Interviewer: The target is a putative bacterial NAD(P)H nitroreductase: MDPASITQVIRNRRSVKPGQMSDRPIDREVLDEILLNANWAPTHGMTQPWRFKIYQGQSRHELANFLAATYKTITPPESFKQAKYDKLCVNPTLAGAVIAVGMKRQESGKISELDEIMAVACAVQNMHLTATAHGLGGFWSTNGAAISDEMRDFIGLAPDDRALGLFYLGHLSGDWPSSAREDIATKVTWA

The starting nanobody is: QVQLQESGGGLVQPGGSLRLSCAASGFTDSIILMRWYRQAPGEEREFVAFIFISDGETNYADSVKGRFTISRDNGKNTLYLQMNSLKPEDTAVYFCVAIESASGDSWGQGTQVTVSS

Modelled complex:
């Protein structure tokens, strides 16, 4: 196992806005690998709480319509932003695929909800790194409509479960975005 | 569908400037997002910049940040790309793209930009 290879993928991973994506279809073999690698995330008590619903082709338009309509429904009129509504109408259709991210809650309650949310986040990070290794851009949106109870129901989850957002996946043409980080030392305290 | 017509391309020396225009006509009311792409000889099309119509949010490819500015003219359905500090590697055919909420995307025919002494 080559440490330099994983380091390169981790440091090259970028959040890529849907507006920069191509909607060119994602190869099914690549989607399968992304999902398989998500399934290898660690999870307390082996609850494996991640649930994914895949939107590609025409179903991205159905998702976009639902997302925008949900934003309008859940947003008080005085807080409504036309620009946000417009972006929700198109953003899912700008990606090659959109993966709705869910969390199935453990019925026993022995494993905390926080632990299960963190496990899903690990699964999504595995998805993003795998996508990066295939030269695909990713973007995890957690806006109010995307994490709403309406979205939970729309993607077929139960009342105790959670919608945890939408992961956009797309090909890029041209430049891979650059990024920078503040020094890690400012975020580390040695005991 | 929306019809797009680019203009403003030409020959310019390195370090020079050009302003590209893209006039949108037809059923323009549903345009949500506009983009510029470019394609150099023997290469694939690459993203240059986008602008959302409702709030003017923009984004740029790293290779053009600080040198190019995307903008639009209110009420005229015209998209612009101001290109400053041009380099030979900016030589390409530049395409305007409109994204509509219901109809997908529409592409212009392109305009040639050549950066050479």
């Amino acid at each position: 196992m080559d440490p330099a290879s994983i380091t390169q993928v981790i440091r090259n991973r970028r959040s890529v806005k849907p507006g920069q994506m191509s909607d060119r279809p994602i190869d099914r073999e690549v989607l399968d690998e992304i999902l398989l690698n998500a399934n290898w995330a660690p999870t307390h008590g082996m609850t494996q709480p991640w649930r994914f619903k895949i939107y590609q082709g025409q179903s991205r338009h159905e998702l976009a319509n639902f997302l925008a309509a949900t934003y309008k429904t859940i947003t008080p009129p005085e807080s409504f932003k036309q620009a946000k509504y417009d972006k929700l109408c198109v953003n899912p259709t700008l990606a090659g695929a959109v993966i709705a991210v869910g969390m199935k809650r453990q019925e026993s309650g022995k494993i905390s909800e926080l632990d299960e949310i963190m496990a899903v986040a690990c699964a999504v990070q595995n998805m993003h790194l795998t996508a990066t290794a295939h030269g695909l851009g990713g973007f995890w949106s957690t806006n109010g409509a995307a994490i709403s109870d309406e979205m939970r129901d729309f993607i077929g989850l139960a009342p105790d479960d959670r919608a945890l957002g939408l992961f956009y996946l797309g090909h890029l043409s041209g430049d891979w975005p650059s990024s920078a980080r503040e020094d890690i030392a400012t975020k580390v305290t040695w005991a | 569908q929306v019809q797009l017509q680019e203009s403003g391309g030409g020959l310019v020396q390195p370090g020079g400037s050009l302003r590209l225009s893209c006039a949108a006509s037809g059923f323009t009311d549903s345009i949500i997002l506009m983009r510029w792409y470019r394609q150099a000889p023997g290469e694939e099309r690459e993203f240059v910049a986008f602008i959302f119509i409702s709030d003017g949010e923009t984004n740029y490819a790293d290779s053009v940040k600080g040198r190019f500015t995307i903008s639009r003219d209110n009420g005229k359905n015209t998209l612009y790309l101001q290109m400053n500090s041009l380099k030979p590697e900016d030589t390409a055919v530049y395409f305007c793209v409109a994204i509509e909420s219901a109809s997908g995307d529409s592409w212009g025919q392109g305009t040639q930009v050549t950066v050479s002494s």

Designer: All structures and binding changes here are computed predictions, not measurements.

Interviewer: With each chain numbered sequentially, what does the binder variant E57W/I99Y do?

Designer: E57 in CDR2 forms salt bridges with target K17 and K87, while I99 in CDR3 grazes target L94. The variant ranks far lower than the start, which remains the running best. It has no reliable placement on the target, so its contacts are unknown. Losing an acid between two lysines is a plausible cost, though either new ring could also crowd the interface.

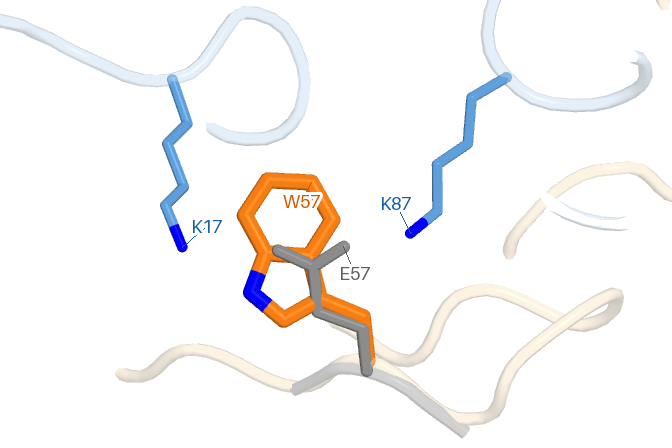
E57W is overlaid on the starting pose near target K17 and K87, with the old side chain gray, the new one orange and target residues blue. In every panel, a dashed line is a polar contact in that particular model; the description keeps to bonds found in a majority of the models.

Interviewer: What about R35V/D55G?

Designer: R35 in CDR1 hydrogen-bonds to the backbone of target G19 and M21. D55 in CDR2 rests against target A83 and pairs with target K87. The predicted effect is strongly negative, and the binding mode is uncertain. Valine cannot donate side-chain hydrogen bonds and glycine has no charge, so either loss could be responsible.

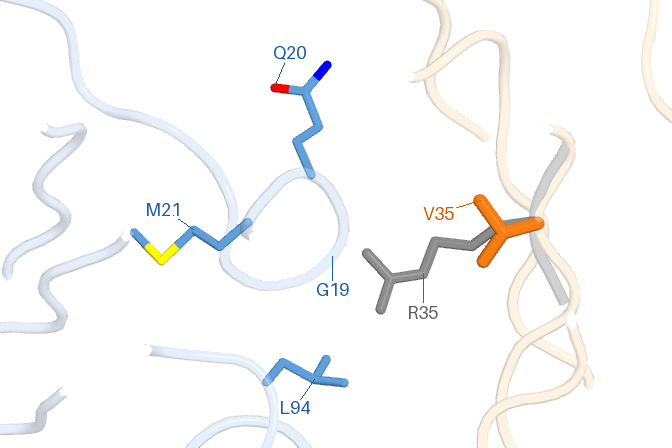
R35V is overlaid on the starting pose beside target G19, Q20, M21 and L94.

Interviewer: How does R35S/I99V/E100G fare?

Designer: Besides that backbone-bonding arginine, it changes two CDR3 residues that only brush target L94 and V90. It ranks far below the start, with no dependable pose. Serine is probably too short to reach where arginine does, but the three edits cannot be separated here.

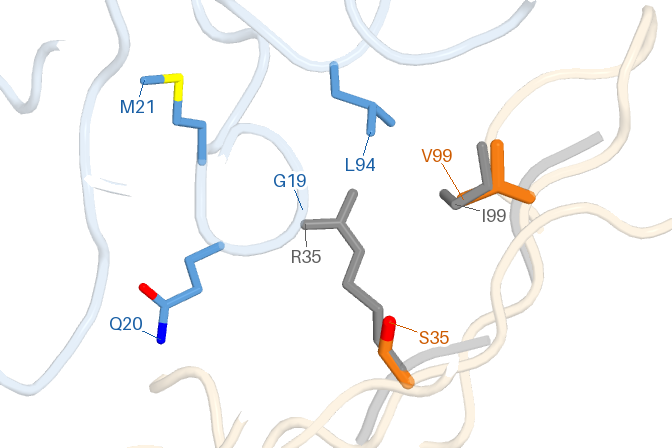
R35S and I99V are placed on the starting pose near target G19, Q20, M21 and L94.

Interviewer: And L33S/R35S/F52W?

Designer: L33 in CDR1 lies against target L94, R35 holds the target backbone, and F52 in CDR2 leans on target K87. The variant is predicted to impair binding severely, and its contacts are unresolved. Shortening both CDR1 side chains may remove nonpolar contact and hydrogen bonds together, which would obscure whatever the tryptophan contributes.

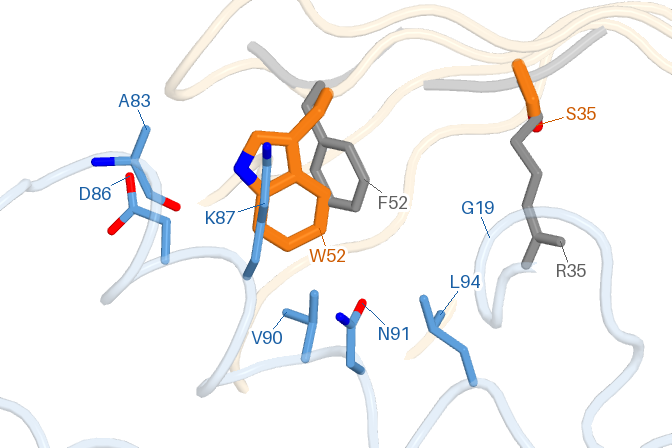
F52W and R35S appear on the starting pose with target residues including G19, K87, V90 and L94.

Interviewer: What happens with R35Q/E57T?

Designer: The binder's arginine bonds to target G19 and M21, and its glutamate pairs with target K17 and K87. Replacing both has a large negative predicted effect, leaving no trustworthy complex. Both replacements are polar, which suggests that polarity without the original reach and charge is insufficient at one or both positions.

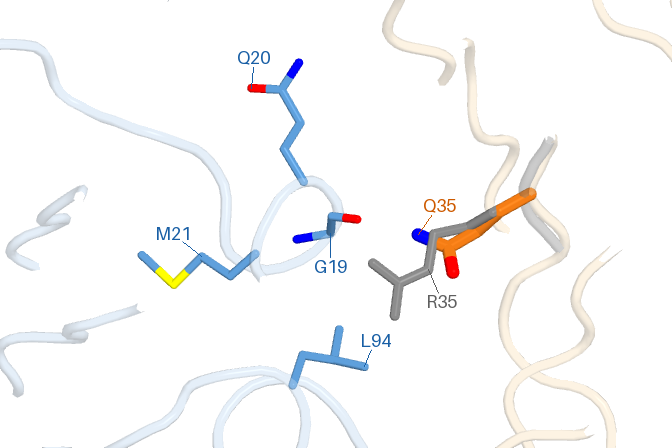
R35Q is set on the starting pose beside target G19, Q20, M21 and L94.

Interviewer: How about L33R/F50Y?

Designer: L33 contacts target L94, and F50 in CDR2 covers target G19 and Q20. This variant ranks much lower and finds no convincing placement. Arginine brings a charge beside a leucine, which may be unfavorable. Tyrosine adds only a hydroxyl, and its share of the effect is unknown.

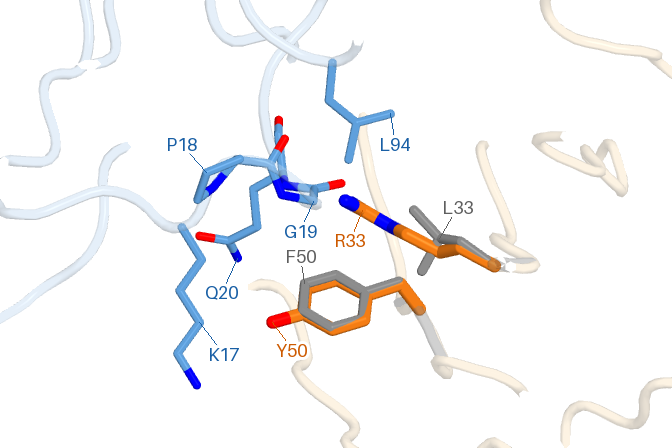
F50Y and L33R are overlaid on the starting pose near target K17, P18, G19, Q20 and L94.

Interviewer: What does F50Y/D55Q/E100F give?

Designer: F50 sits over target G19 and Q20, D55 pairs with target K87, and E100 lightly meets target V90. The predicted effect is again strongly negative, without a reliable pose. Neutral glutamine cannot keep the salt bridge, and phenylalanine at the interface edge might be poorly accommodated, but neither cause is isolated.

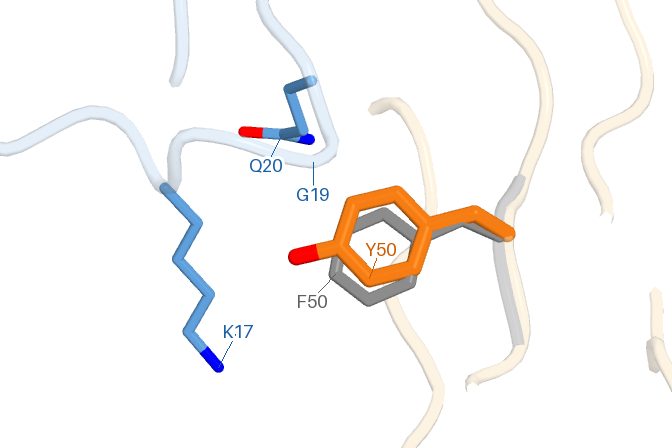
F50Y is shown on the starting pose with target K17, G19 and Q20.

Interviewer: And F50D/F52N?

Designer: These CDR2 rings lie against target G19 and Q20, and target K87, respectively. The pair of edits is predicted to impair binding greatly, and no clear arrangement emerges. Small polar side chains probably cover less surface and cost more to pull out of water.

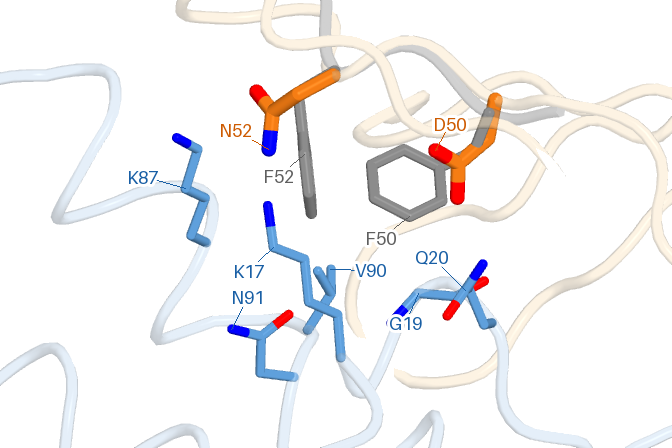
F50D and F52N sit on the starting pose among target residues including G19, Q20, K87 and V90.

Interviewer: Where does I32L/L33T/F52Y land?

Designer: I32 in CDR1 touches target D86 and V90, L33 touches target L94, and F52 touches target K87, all on helical surface. It ranks far lower, with a pose too uncertain to interpret. The edits are fairly mild chemically, and contacts do not explain the drop, though threonine may cover the target leucine less well.

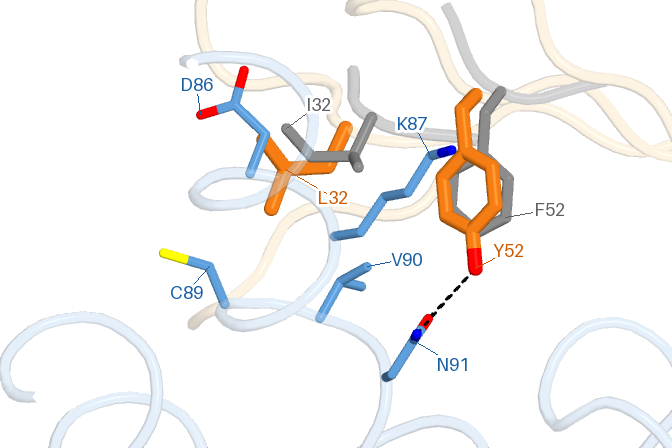
F52Y and I32L are shown with target D86, K87, C89, V90 and N91.

Interviewer: What is predicted for F52L/D55Y?

Designer: Both binder residues engage target K87, one with its ring and the other with its charge, and D55 also meets target A83. The effect is large and negative, with no dependable binding mode. Removing both the aromatic face and a neighboring acid plausibly leaves that lysine poorly matched.

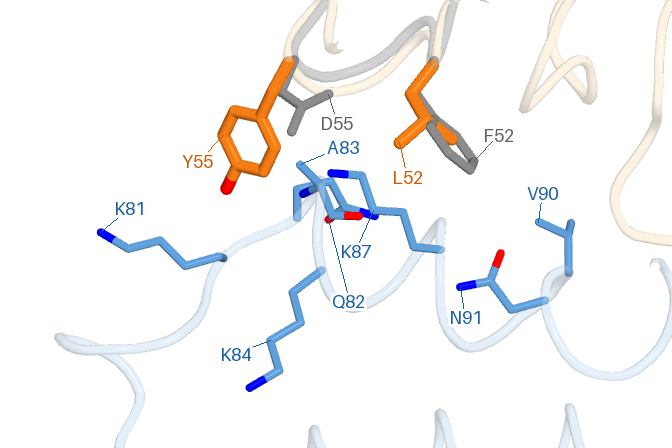
D55Y and F52L are overlaid on the starting pose near target residues including A83, K87 and V90.

Interviewer: How does R35W/F50T/N59Q compare?

Designer: R35 and F50 converge around target G19, while N59 in CDR2 skims target K17 and Q20. The variant ranks far below the start, which is still the running best. Its placement is uncertain. Tryptophan probably cannot reproduce arginine's hydrogen bonding, and threonine offers less surface than phenylalanine.

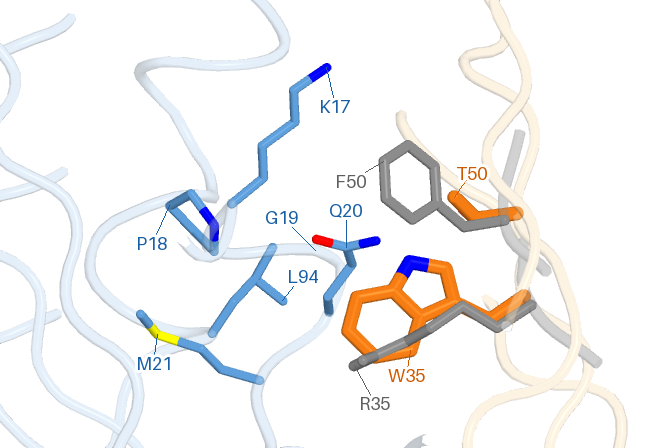
R35W and F50T are shown with target K17, P18, G19, Q20, M21 and L94.

Interviewer: What about F52W/S101P/A102N?

Designer: F52 rests on target K87. In CDR3, S101 hardly reaches target V90, and A102 has no lasting contact. This variant ranks higher and becomes the running best, so all three edits carry forward.

W52 now spans target K87 and V90, P101 sits against target C89, and N102 hydrogen-bonds to target N65. Binder N59 also gains a hydrogen bond to target Q20. The larger ring may cover more helix while proline steadies CDR3, though no single edit can take the credit. The earlier drop with L33S/R35S/F52W now looks more likely to stem from the serines.

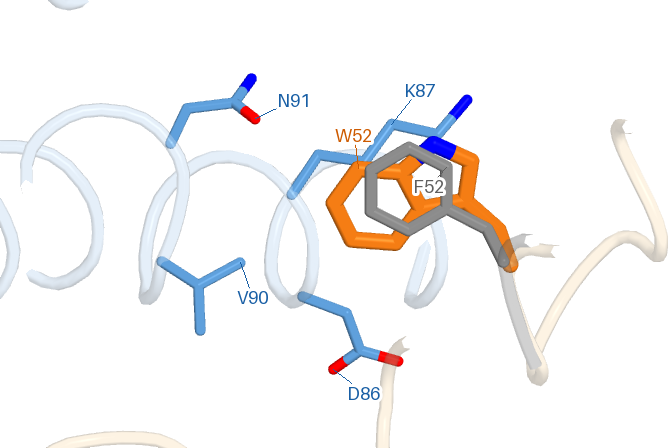
F52W is shown beside target D86, K87, V90 and N91.

Interviewer: What does R35Y/D55Y/N102E do to that design?

Designer: R35 bonds to the backbone of target G19 and M21, D55 pairs with target K87, and N102 bonds to target N65. The variant is predicted to impair binding sharply, so the running best stays. No reliable pose remains, perhaps because polar attachments in all three CDRs are disturbed at once.

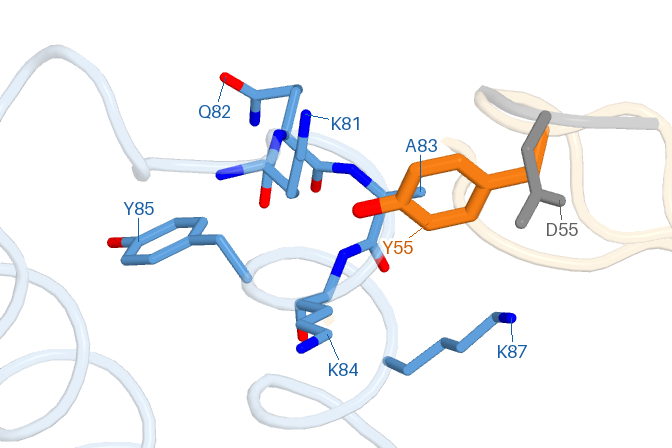
D55Y is overlaid on the running best's pose near target residues including A83, K84 and K87.

Interviewer: And I32K/I99V?

Designer: I32 lies against target D86 and V90, and in the running best I99 contacts target V90 and L94. The predicted effect is positive, and both edits join the running best. K32 keeps those contacts and adds a salt bridge to target D86. V99 retains its predecessor's partners, and binder P101 gains contact with target V90. Lysine seems suited here, with a hydrocarbon stem for valine and a charged tip for aspartate, although the edit at 99 may contribute too.

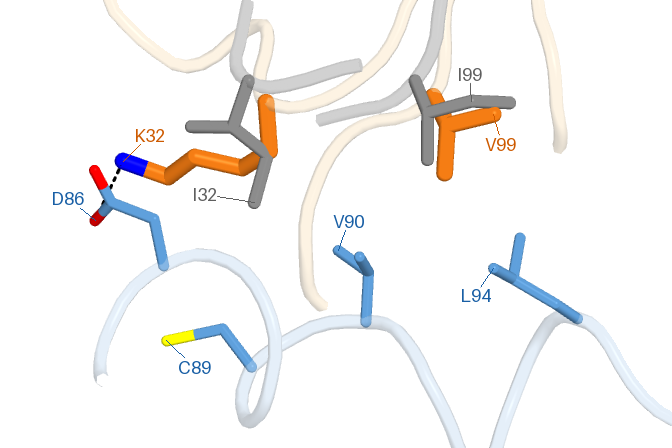
I32K and I99V are shown with target D86, C89, V90 and L94.

Interviewer: How does F50Y/N102Y fare?

Designer: F50 now touches target G19, and N102 hydrogen-bonds to target N65. The ranking is essentially unchanged, and neither edit is kept. Y50 still meets target G19, while Y102 both bonds to and rests against target N65. Elsewhere, binder R35 loses its bond to target M21, and binder V99 loses contact with target V90, so gains and losses may cancel. The apparent tolerance of Y50 points toward its companion edits in the earlier drops, although the background differs.

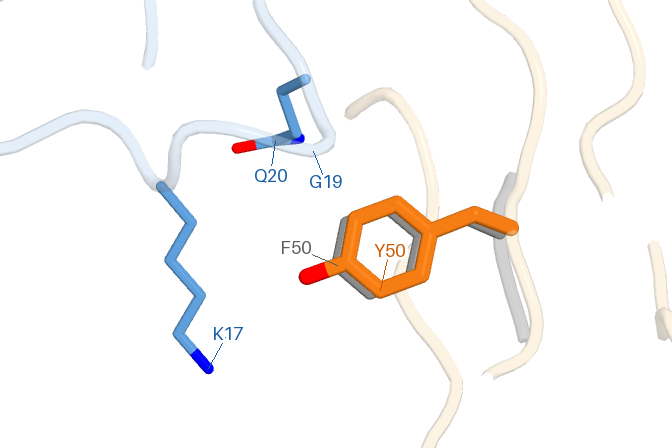
F50Y is shown beside target K17, G19 and Q20.

Interviewer: What happens with T28I/D105S?

Designer: Neither T28 in CDR1 nor D105 in CDR3 consistently touches the target. The predicted effect is neutral, and the running best stands. The replacements make no steady contact either, which probably explains why they matter so little.

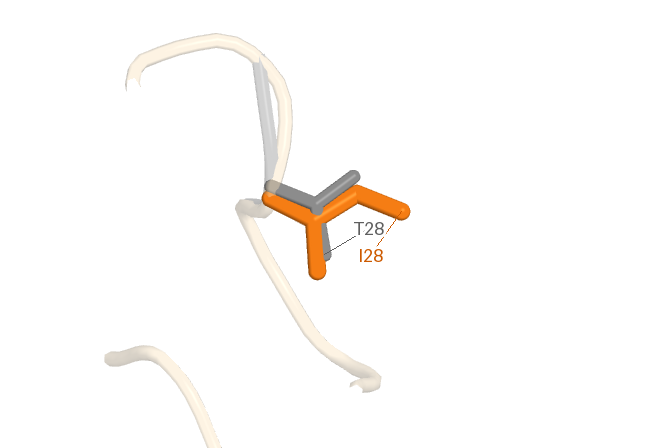
T28I is shown with no target residue close enough to draw.

Interviewer: And K32R/S103P?

Designer: K32 contacts target V90 and forms a salt bridge with target D86, while S103 in CDR3 just brushes target H61. The variant ranks about level with the running best and is not adopted. R32 keeps the same interactions, suggesting that either long cation serves, and P103 has no persistent contact.

Other contacts shift. Target Q20 trades binder F47 for F50, and binder E44 loses its salt bridge to target R24. Binder D62 gains a backbone hydrogen bond to target D175, but also replaces binder E46 as the like charge near it.

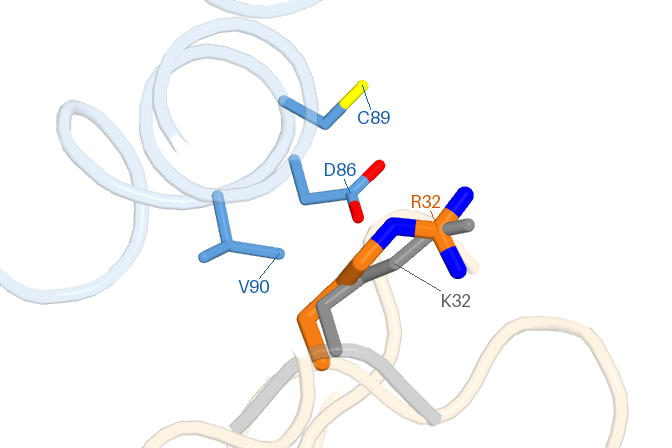
K32R is shown with target D86, C89 and V90.

Interviewer: Which design is best overall?

Designer: The one carrying I32K/F52W/I99V/S101P/A102N ranks far higher than the start, with moderate confidence in its predicted interface. Its sequence is: QVQLQESGGGLVQPGGSLRLSCAASGFTDSIKLMRWYRQAPGEEREFVAFIWISDGETNYADSVKGRFTISRDNGKNTLYLQMNSLKPEDTAVYFCVAVEPNSGDSWGQGTQVTVSS

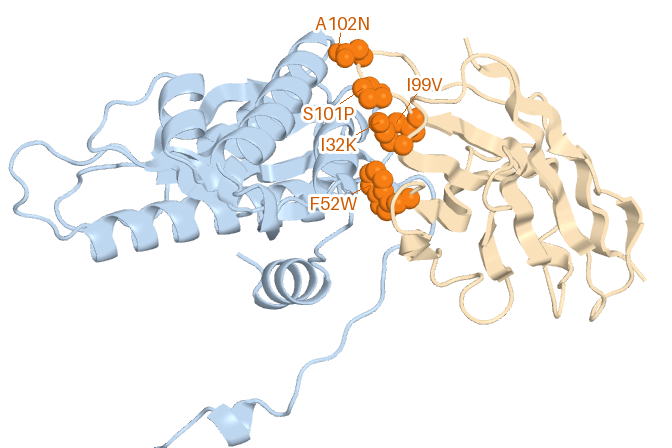
The whole final complex is shown with the target pale blue, the binder pale orange and side chains that differ from the start as orange spheres.

Interviewer: What does this target want from a binder?

Designer: The predictions favor matched charges around a nonpolar patch. That means acids at binder 55 and 57 for target K87, with 57 also reaching target K17, and lysine or arginine at binder 32 for target D86. Binder L33, W52, V99 and P101 cover the helical surface from target K87 to L94, and an aromatic ring at binder 50 covers target G19.

They also favor hydrogen bonds from binder R35 to the backbone of target G19 and M21, and from binder S54, N59 and N102 to target D86, Q20 and N65, respectively. The unedited framework takes part too, with E44 pairing with target R24, and F47, D62 and S63 bonding to the target loop from S173 to S178.

The predictions argue against replacing binder R35, removing the acids at 55 and 57, putting polar residues at 33, or stripping the rings from 50 and 52. Every variant doing so ranks far lower, but each combines several edits, so these preferences are inferred from patterns across variants.